# Side-chain swaps in an antibody Fv directed at a TusA family sulfurtransferase

The target is a sulfurtransferase TusA family protein from the Terrabacteria group.

Target sequence: MTGPSAPAAVLDNRSAPCAIGLIRAAERVRALAPGQELEVLSRDRFAPYEVPLWAERDGHALLAQERTGLWPRRYWRFRIRRG

Starting Fv, numbered sequentially along each chain: VH: EVQLQQSGPELVQPGASVKISCKTSGYTFTRYPMHWVKQSHGKSLEWIGGIKPRNGKTSYKQSFKDKATLTVDKSSSTAYMELNSLTSEDSAVYYCATGGGDYWGQGTLVTVSA VL: DILLTQSPAILSVSPGERVSFSCRASQSVSVFFHWFQQRINGSPRLLIEYVSLRASGIPSRFSGSGSGTDFTLTINSVESEDIADYYCQQKFSYPLTFGSGTKLEIK

All structures and binding effects described here are computed predictions, not laboratory measurements.

## Light-chain loops against the target helices

The light-chain Tyr50Val+Ser93Gln variant is predicted to leave the Fv far less able to bind than the starting design, which remains the incumbent. Light-chain Tyr50 lies against target Ala26, Trp54 and Asp58 and hydrogen-bonds to Asp58, whereas light-chain Ser93 only grazes target Arg57. The variant has no reliable placement. Valine lacks both ring and hydroxyl, a plausible cause, although the swaps are not separated.

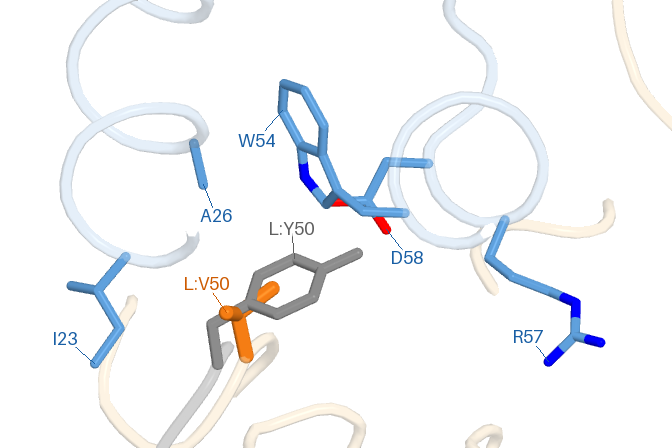
Light-chain Tyr50Val near target Ala26, Trp54 and Asp58, with the old side chain gray, the new one orange and target residues blue. Here and below, any dashes link polar atoms that lie close in one sampled model; some don't hold up in repeat predictions, and the text doesn't count them.

When light-chain Ser30Thr+Lys91Arg is introduced, the modelled complex is much weaker and its geometry uncertain. In the incumbent, the serine hydrogen-bonds to target Glu50, while the lysine forms a salt bridge with target Asp58 and a backbone hydrogen bond to Arg57. Both swaps conserve chemistry, so added bulk or altered shape may be responsible.

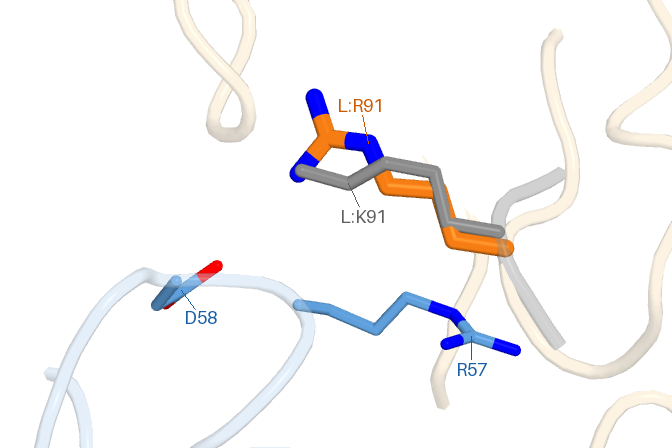
Light-chain Lys91Arg beside target Arg57 and Asp58.

In simulations, light-chain Leu53Ala+Ala55Lys is predicted to bind far less favorably than the incumbent, with no dependable orientation. Light-chain Leu53 covers target Ile23, Ala26 and Glu27, while light-chain Ala55 makes no lasting contact. Shortening the leucine probably removes hydrophobic packing, though the new charge could also contribute.

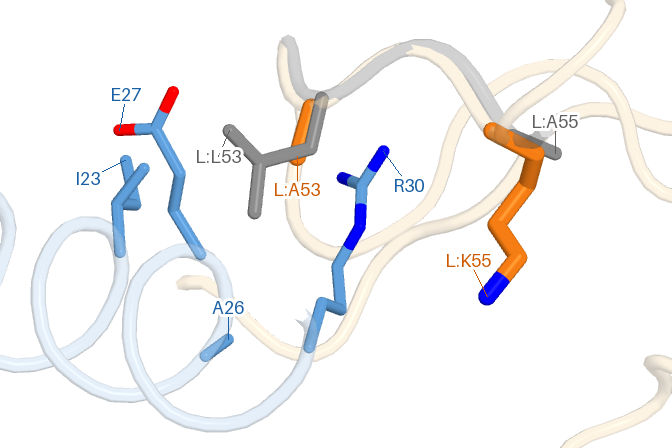
Light-chain Leu53Ala+Ala55Lys, overlaid on the incumbent's pose, with target Ile23, Ala26, Glu27 and Arg30.

Light-chain Tyr50Leu+Leu53Asn is expected to leave the Fv much less able to bind. The original residues meet at target Ala26 and together span the surface from Ile23 to Trp54. No convincing complex emerges, perhaps because one swap removes an aromatic hydrogen-bond donor and the other puts an amide on a largely nonpolar patch.

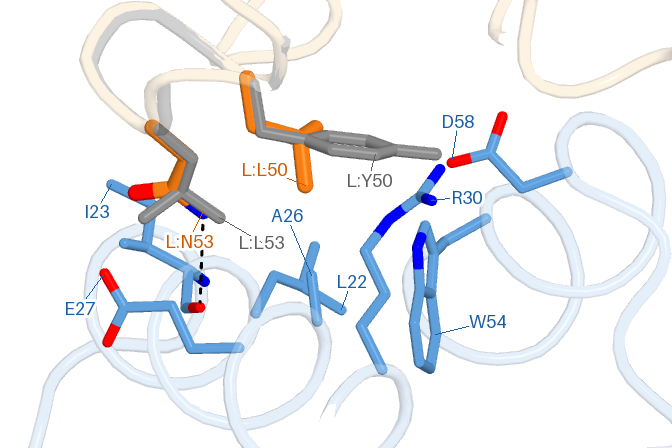
Light-chain Tyr50Leu+Leu53Asn facing target Ile23, Ala26, Trp54 and Asp58.

## Target Glu56 to Asp58 and the neighboring surface

With heavy-chain Pro33Tyr+Asp102Arg, the predicted complex is tighter, and this variant becomes the incumbent. The proline barely reaches the target, whereas the tyrosine rests on target Glu56. In CDR-H3, the aspartate has no steady partner, but the arginine forms a salt bridge with target Asp58. Together these gains appear to outweigh three losses: the heavy-chain Tyr32 hydrogen bond to target Gly83, the light-chain Lys91 salt bridge to target Asp58, and light-chain Phe92 packing against target Tyr49.

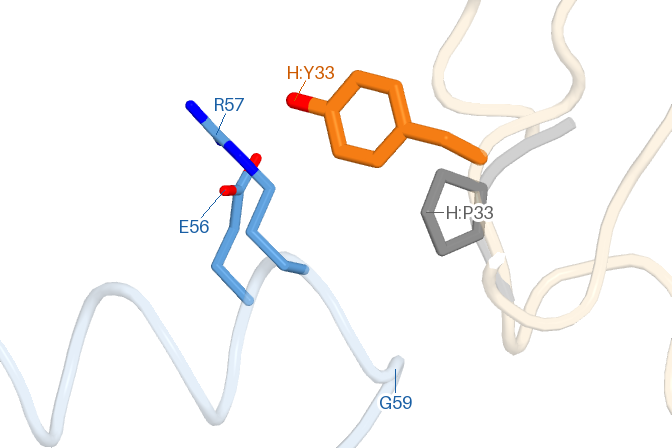
Heavy-chain Pro33Tyr beside target Glu56, Arg57 and Gly59.

Heavy-chain Arg31Lys+Tyr33Asp is predicted to bind less favorably than the incumbent. The lysine keeps contact with target Gly83 and adds a hydrogen bond to its backbone, and heavy-chain Lys52 gains a salt bridge with target Glu56. However, the aspartate replaces ring packing with a negative charge beside that same glutamate, which likely costs more.

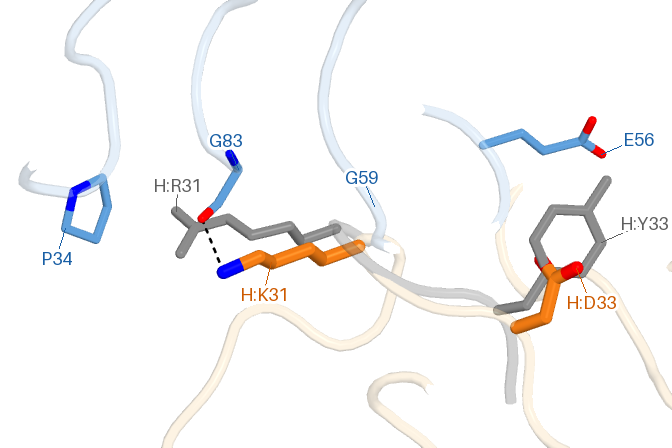
Heavy-chain Arg31Lys+Tyr33Asp with target Glu56, Gly59 and Gly83.

Light-chain Val31Lys+Glu49Trp is predicted to impair binding severely, leaving no well-defined complex. The valine sits among target Ala19, Leu22 and Ile23, a hydrophobic site ill suited to lysine. Replacing the framework glutamate removes a like charge near target Asp58 but sacrifices a salt bridge with target Arg30. Either swap could explain the loss.

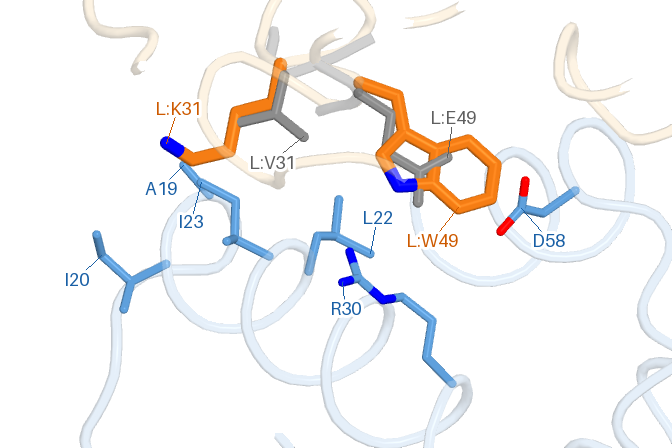
Light-chain Val31Lys+Glu49Trp, overlaid on the incumbent's pose, with target Ala19, Leu22, Ile23, Arg30 and Asp58.

When heavy-chain Arg31Lys + light-chain Lys91Phe is introduced, computed binding is about the same, and the incumbent stays. The new lysine hydrogen-bonds to the target Gly83 backbone but approaches positively charged target Arg82. The phenylalanine retains the backbone hydrogen bond to target Arg57 and also leans against it. Gains and costs may cancel.

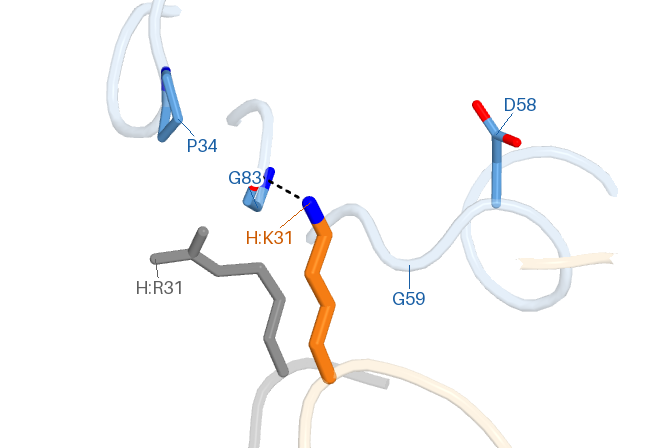
Heavy-chain Arg31Lys near target Asp58, Gly59 and Gly83.

In simulations, light-chain Tyr50Phe+Ser52Asp is computed to bind far less favorably and cannot be placed with confidence. Phenylalanine preserves the ring that meets target Ala26, Trp54 and Asp58 but drops the hydroxyl. The serine only brushes target Ile23, and a carboxylate beside that nonpolar residue may be costly.

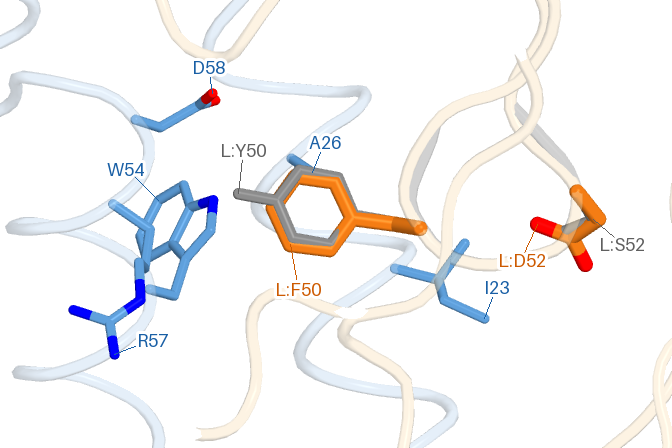
Light-chain Tyr50Phe+Ser52Asp, overlaid on the incumbent's pose, with target Ile23, Ala26, Trp54 and Asp58.

Light-chain Tyr50Phe+Tyr94Asp is expected to leave the Fv less able to bind. The phenylalanine keeps the same packing partners, while the aspartate exchanges ring contact with target Arg57 for a salt bridge. That charge pair apparently fails to repay the lost ring, the lost hydroxyl at light-chain position 50, or both.

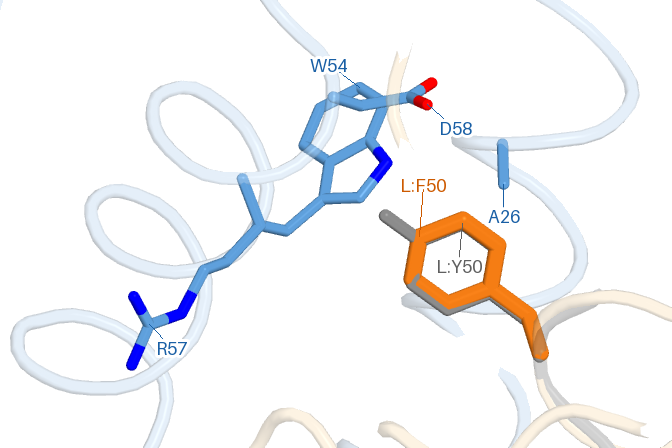
Light-chain Tyr50Phe against target Ala26, Trp54 and Asp58.

When heavy-chain Arg31Lys + light-chain Leu53Asn is introduced, the modelled complex is far weaker and poorly defined. The arginine touches target Gly83, a contact that lysine preserves in earlier variants. Suspicion therefore falls on losing the leucine from target Ile23, Ala26 and Glu27.

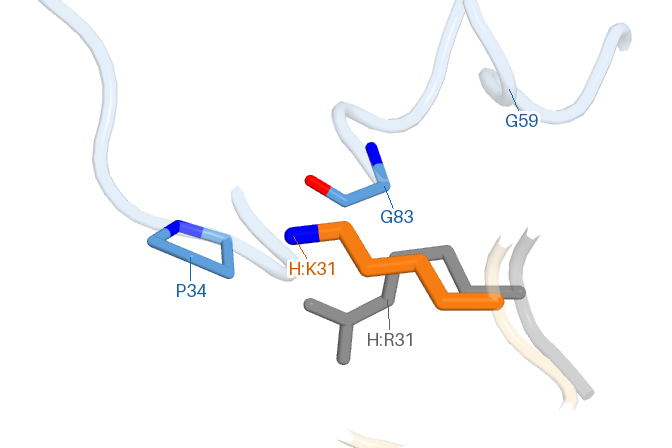
Heavy-chain Arg31Lys, overlaid on the incumbent's pose, with target Pro34, Gly59 and Gly83.

Heavy-chain Tyr33Lys + light-chain Tyr50Phe is computed to bind much less favorably, with no trustworthy arrangement. Lysine could in principle pair with target Glu56, but it removes the ring resting there. The missing light-chain hydroxyl near target Asp58 may add to the penalty.

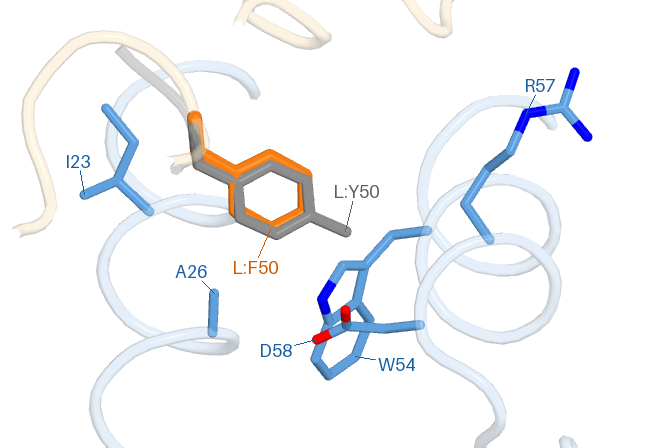
Light-chain Tyr50Phe, overlaid on the incumbent's pose, with target Ala26, Trp54 and Asp58.

## Loops flanking target Asp58 and Ile23

Heavy-chain Arg31Val+Gly100Thr is predicted to leave the Fv better able to bind and becomes the incumbent. The valine keeps the contact with target Gly83 and adds Gly59. The glycine merely skims target Arg57, whereas the threonine presses against target Asp58. A closer fit at either site may account for the gain.

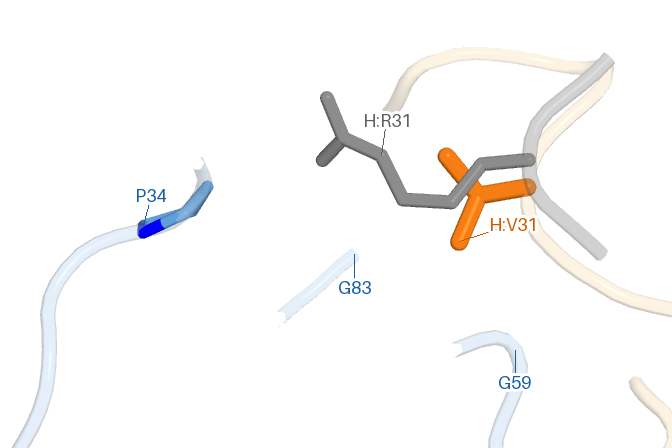
Heavy-chain Arg31Val near target Pro34, Gly59 and Gly83.

When light-chain Ser52Ile+Lys91Leu is added, the modelled complex is tighter, and both swaps are carried forward. Isoleucine turns a glancing contact with target Ile23 into hydrophobic packing. Leucine keeps the backbone hydrogen bond to target Arg57 but gives up the lysine's salt bridge with Asp58, which has reappeared in the preceding incumbent. That bridge seems dispensable, possibly because heavy-chain Arg102 also pairs with target Asp58.

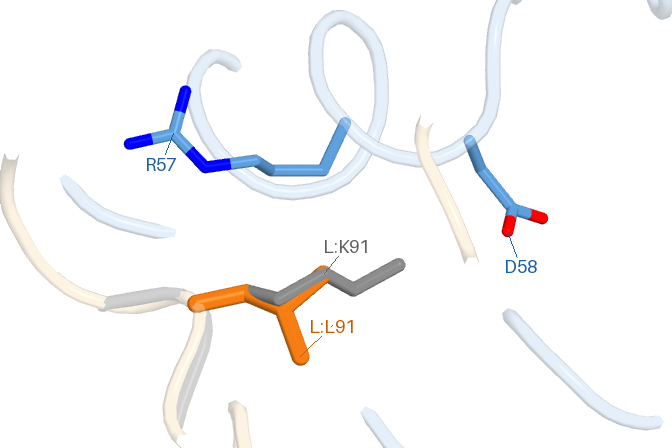
Light-chain Lys91Leu beside target Arg57 and Asp58.

In simulations, heavy-chain Tyr32Arg + light-chain Val51Ile is predicted to bind more favorably than the incumbent and replaces it. The tyrosine lies against target Asp58 and Gly59, while the arginine hydrogen-bonds to the Asp58 backbone despite nearby target Arg82. Light-chain residue 51 has no steady contact in either form, so any effect there is presumably indirect. Elsewhere, light-chain Leu53 gains contact with target Arg30, and heavy-chain Val31 loses target Gly59.

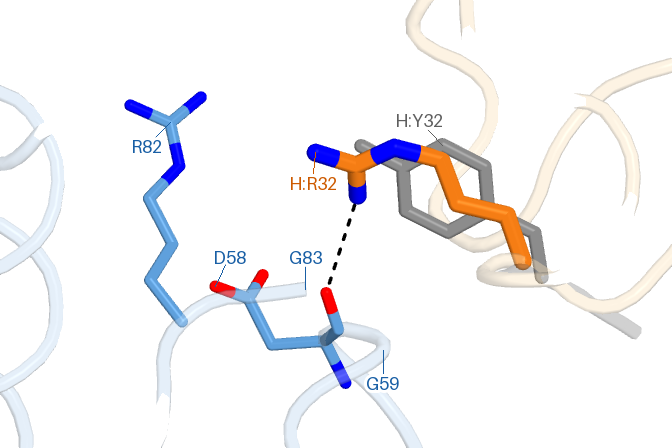
Heavy-chain Tyr32Arg with target Asp58, Gly59, Arg82 and Gly83.

Light-chain Phe32Asn+Leu53Trp is expected to leave the Fv far less able to bind, and no reliable pose results. The phenylalanine nestles among target Leu22, Leu53, Trp54 and Arg57, a site that asparagine probably underfills. Tryptophan, conversely, may be too large where light-chain Leu53 fits along the target helix.

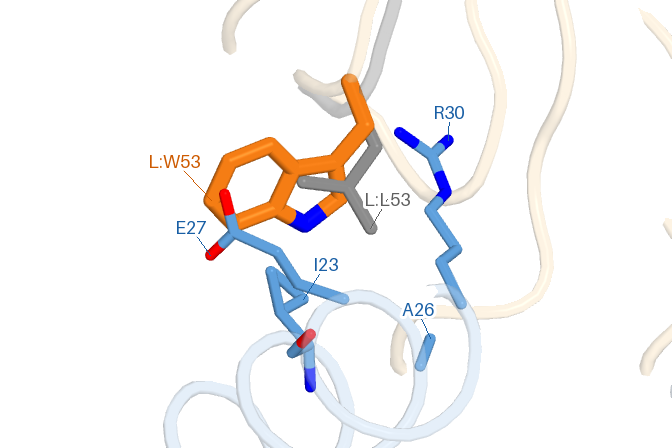
Light-chain Leu53Trp, overlaid on the incumbent's pose, with target Ile23, Ala26, Glu27 and Arg30.

With heavy-chain Val31Lys + light-chain Tyr94Arg, the predicted complex is much weaker. The lysine still touches target Gly83. The arginine gains a salt bridge with target Glu56 but places a positive charge beside target Arg57, where the tyrosine ring lies in the incumbent. This repulsion is a likely cost, and light-chain Leu53 also loses contact with target Arg30.

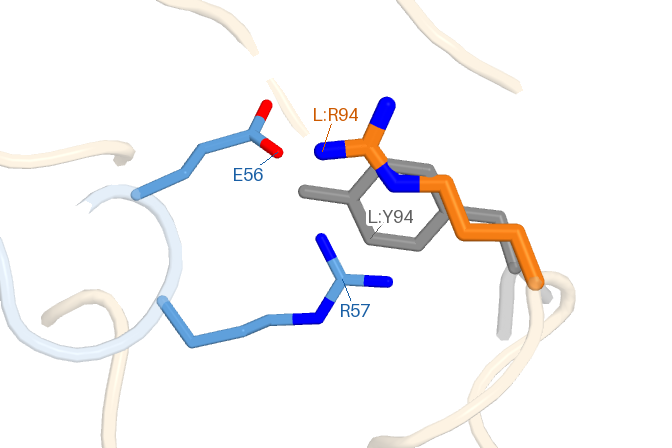
Light-chain Tyr94Arg beside target Glu56 and Arg57.

## The whole interface

The best design carries heavy-chain Arg31Val+Tyr32Arg+Pro33Tyr+Gly100Thr+Asp102Arg and light-chain Val51Ile+Ser52Ile+Lys91Leu. It is predicted to bind far better than the starting Fv, with a confidently modelled interface.

Final Fv: VH: EVQLQQSGPELVQPGASVKISCKTSGYTFTVRYMHWVKQSHGKSLEWIGGIKPRNGKTSYKQSFKDKATLTVDKSSSTAYMELNSLTSEDSAVYYCATGTGRYWGQGTLVTVSA VL: DILLTQSPAILSVSPGERVSFSCRASQSVSVFFHWFQQRINGSPRLLIEYIILRASGIPSRFSGSGSGTDFTLTINSVESEDIADYYCQQLFSYPLTFGSGTKLEIK

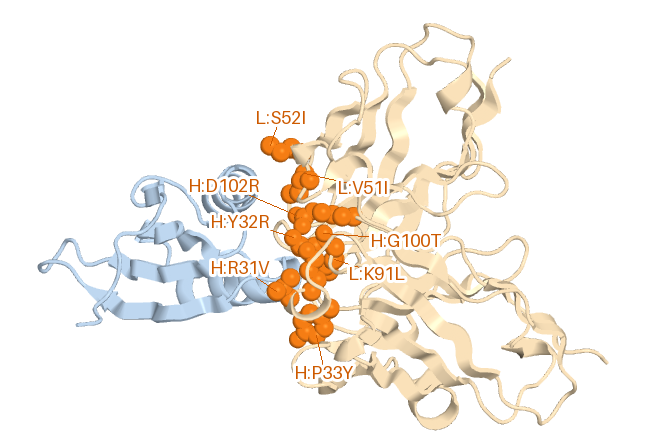
The final complex, with the target pale blue, the binder pale orange and side chains that differ from the start as orange spheres.

The predictions favor nonpolar coverage of target Ala19, Leu22, Ile23, Ala26 and Trp54, supplied by aliphatic light-chain residues at 31, 52 and 53 and aromatic ones at 32 and 50. Light-chain Tyr50 also hydrogen-bonds to target Asp58, while light-chain Ser30 and Glu49 provide polar partners for target Glu50 and Arg30, respectively.

Along target Glu56 to Asp58, they favor tyrosine rings at heavy-chain 33 and light-chain 94, with heavy-chain arginines at 102 and 32 engaging the side chain and backbone of target Asp58. Compact, branched residues suit heavy-chain 31 and 100. Light-chain 91 bonds to target Arg57 through its backbone and accepts a hydrophobic side chain.

Because the swaps come in pairs, individual preferences remain inferences. With that caveat, the predictions disfavor replacing light-chain Tyr50 or Leu53, putting charges near target Ile23, and trading packed tyrosines for charged residues, even where a salt bridge results.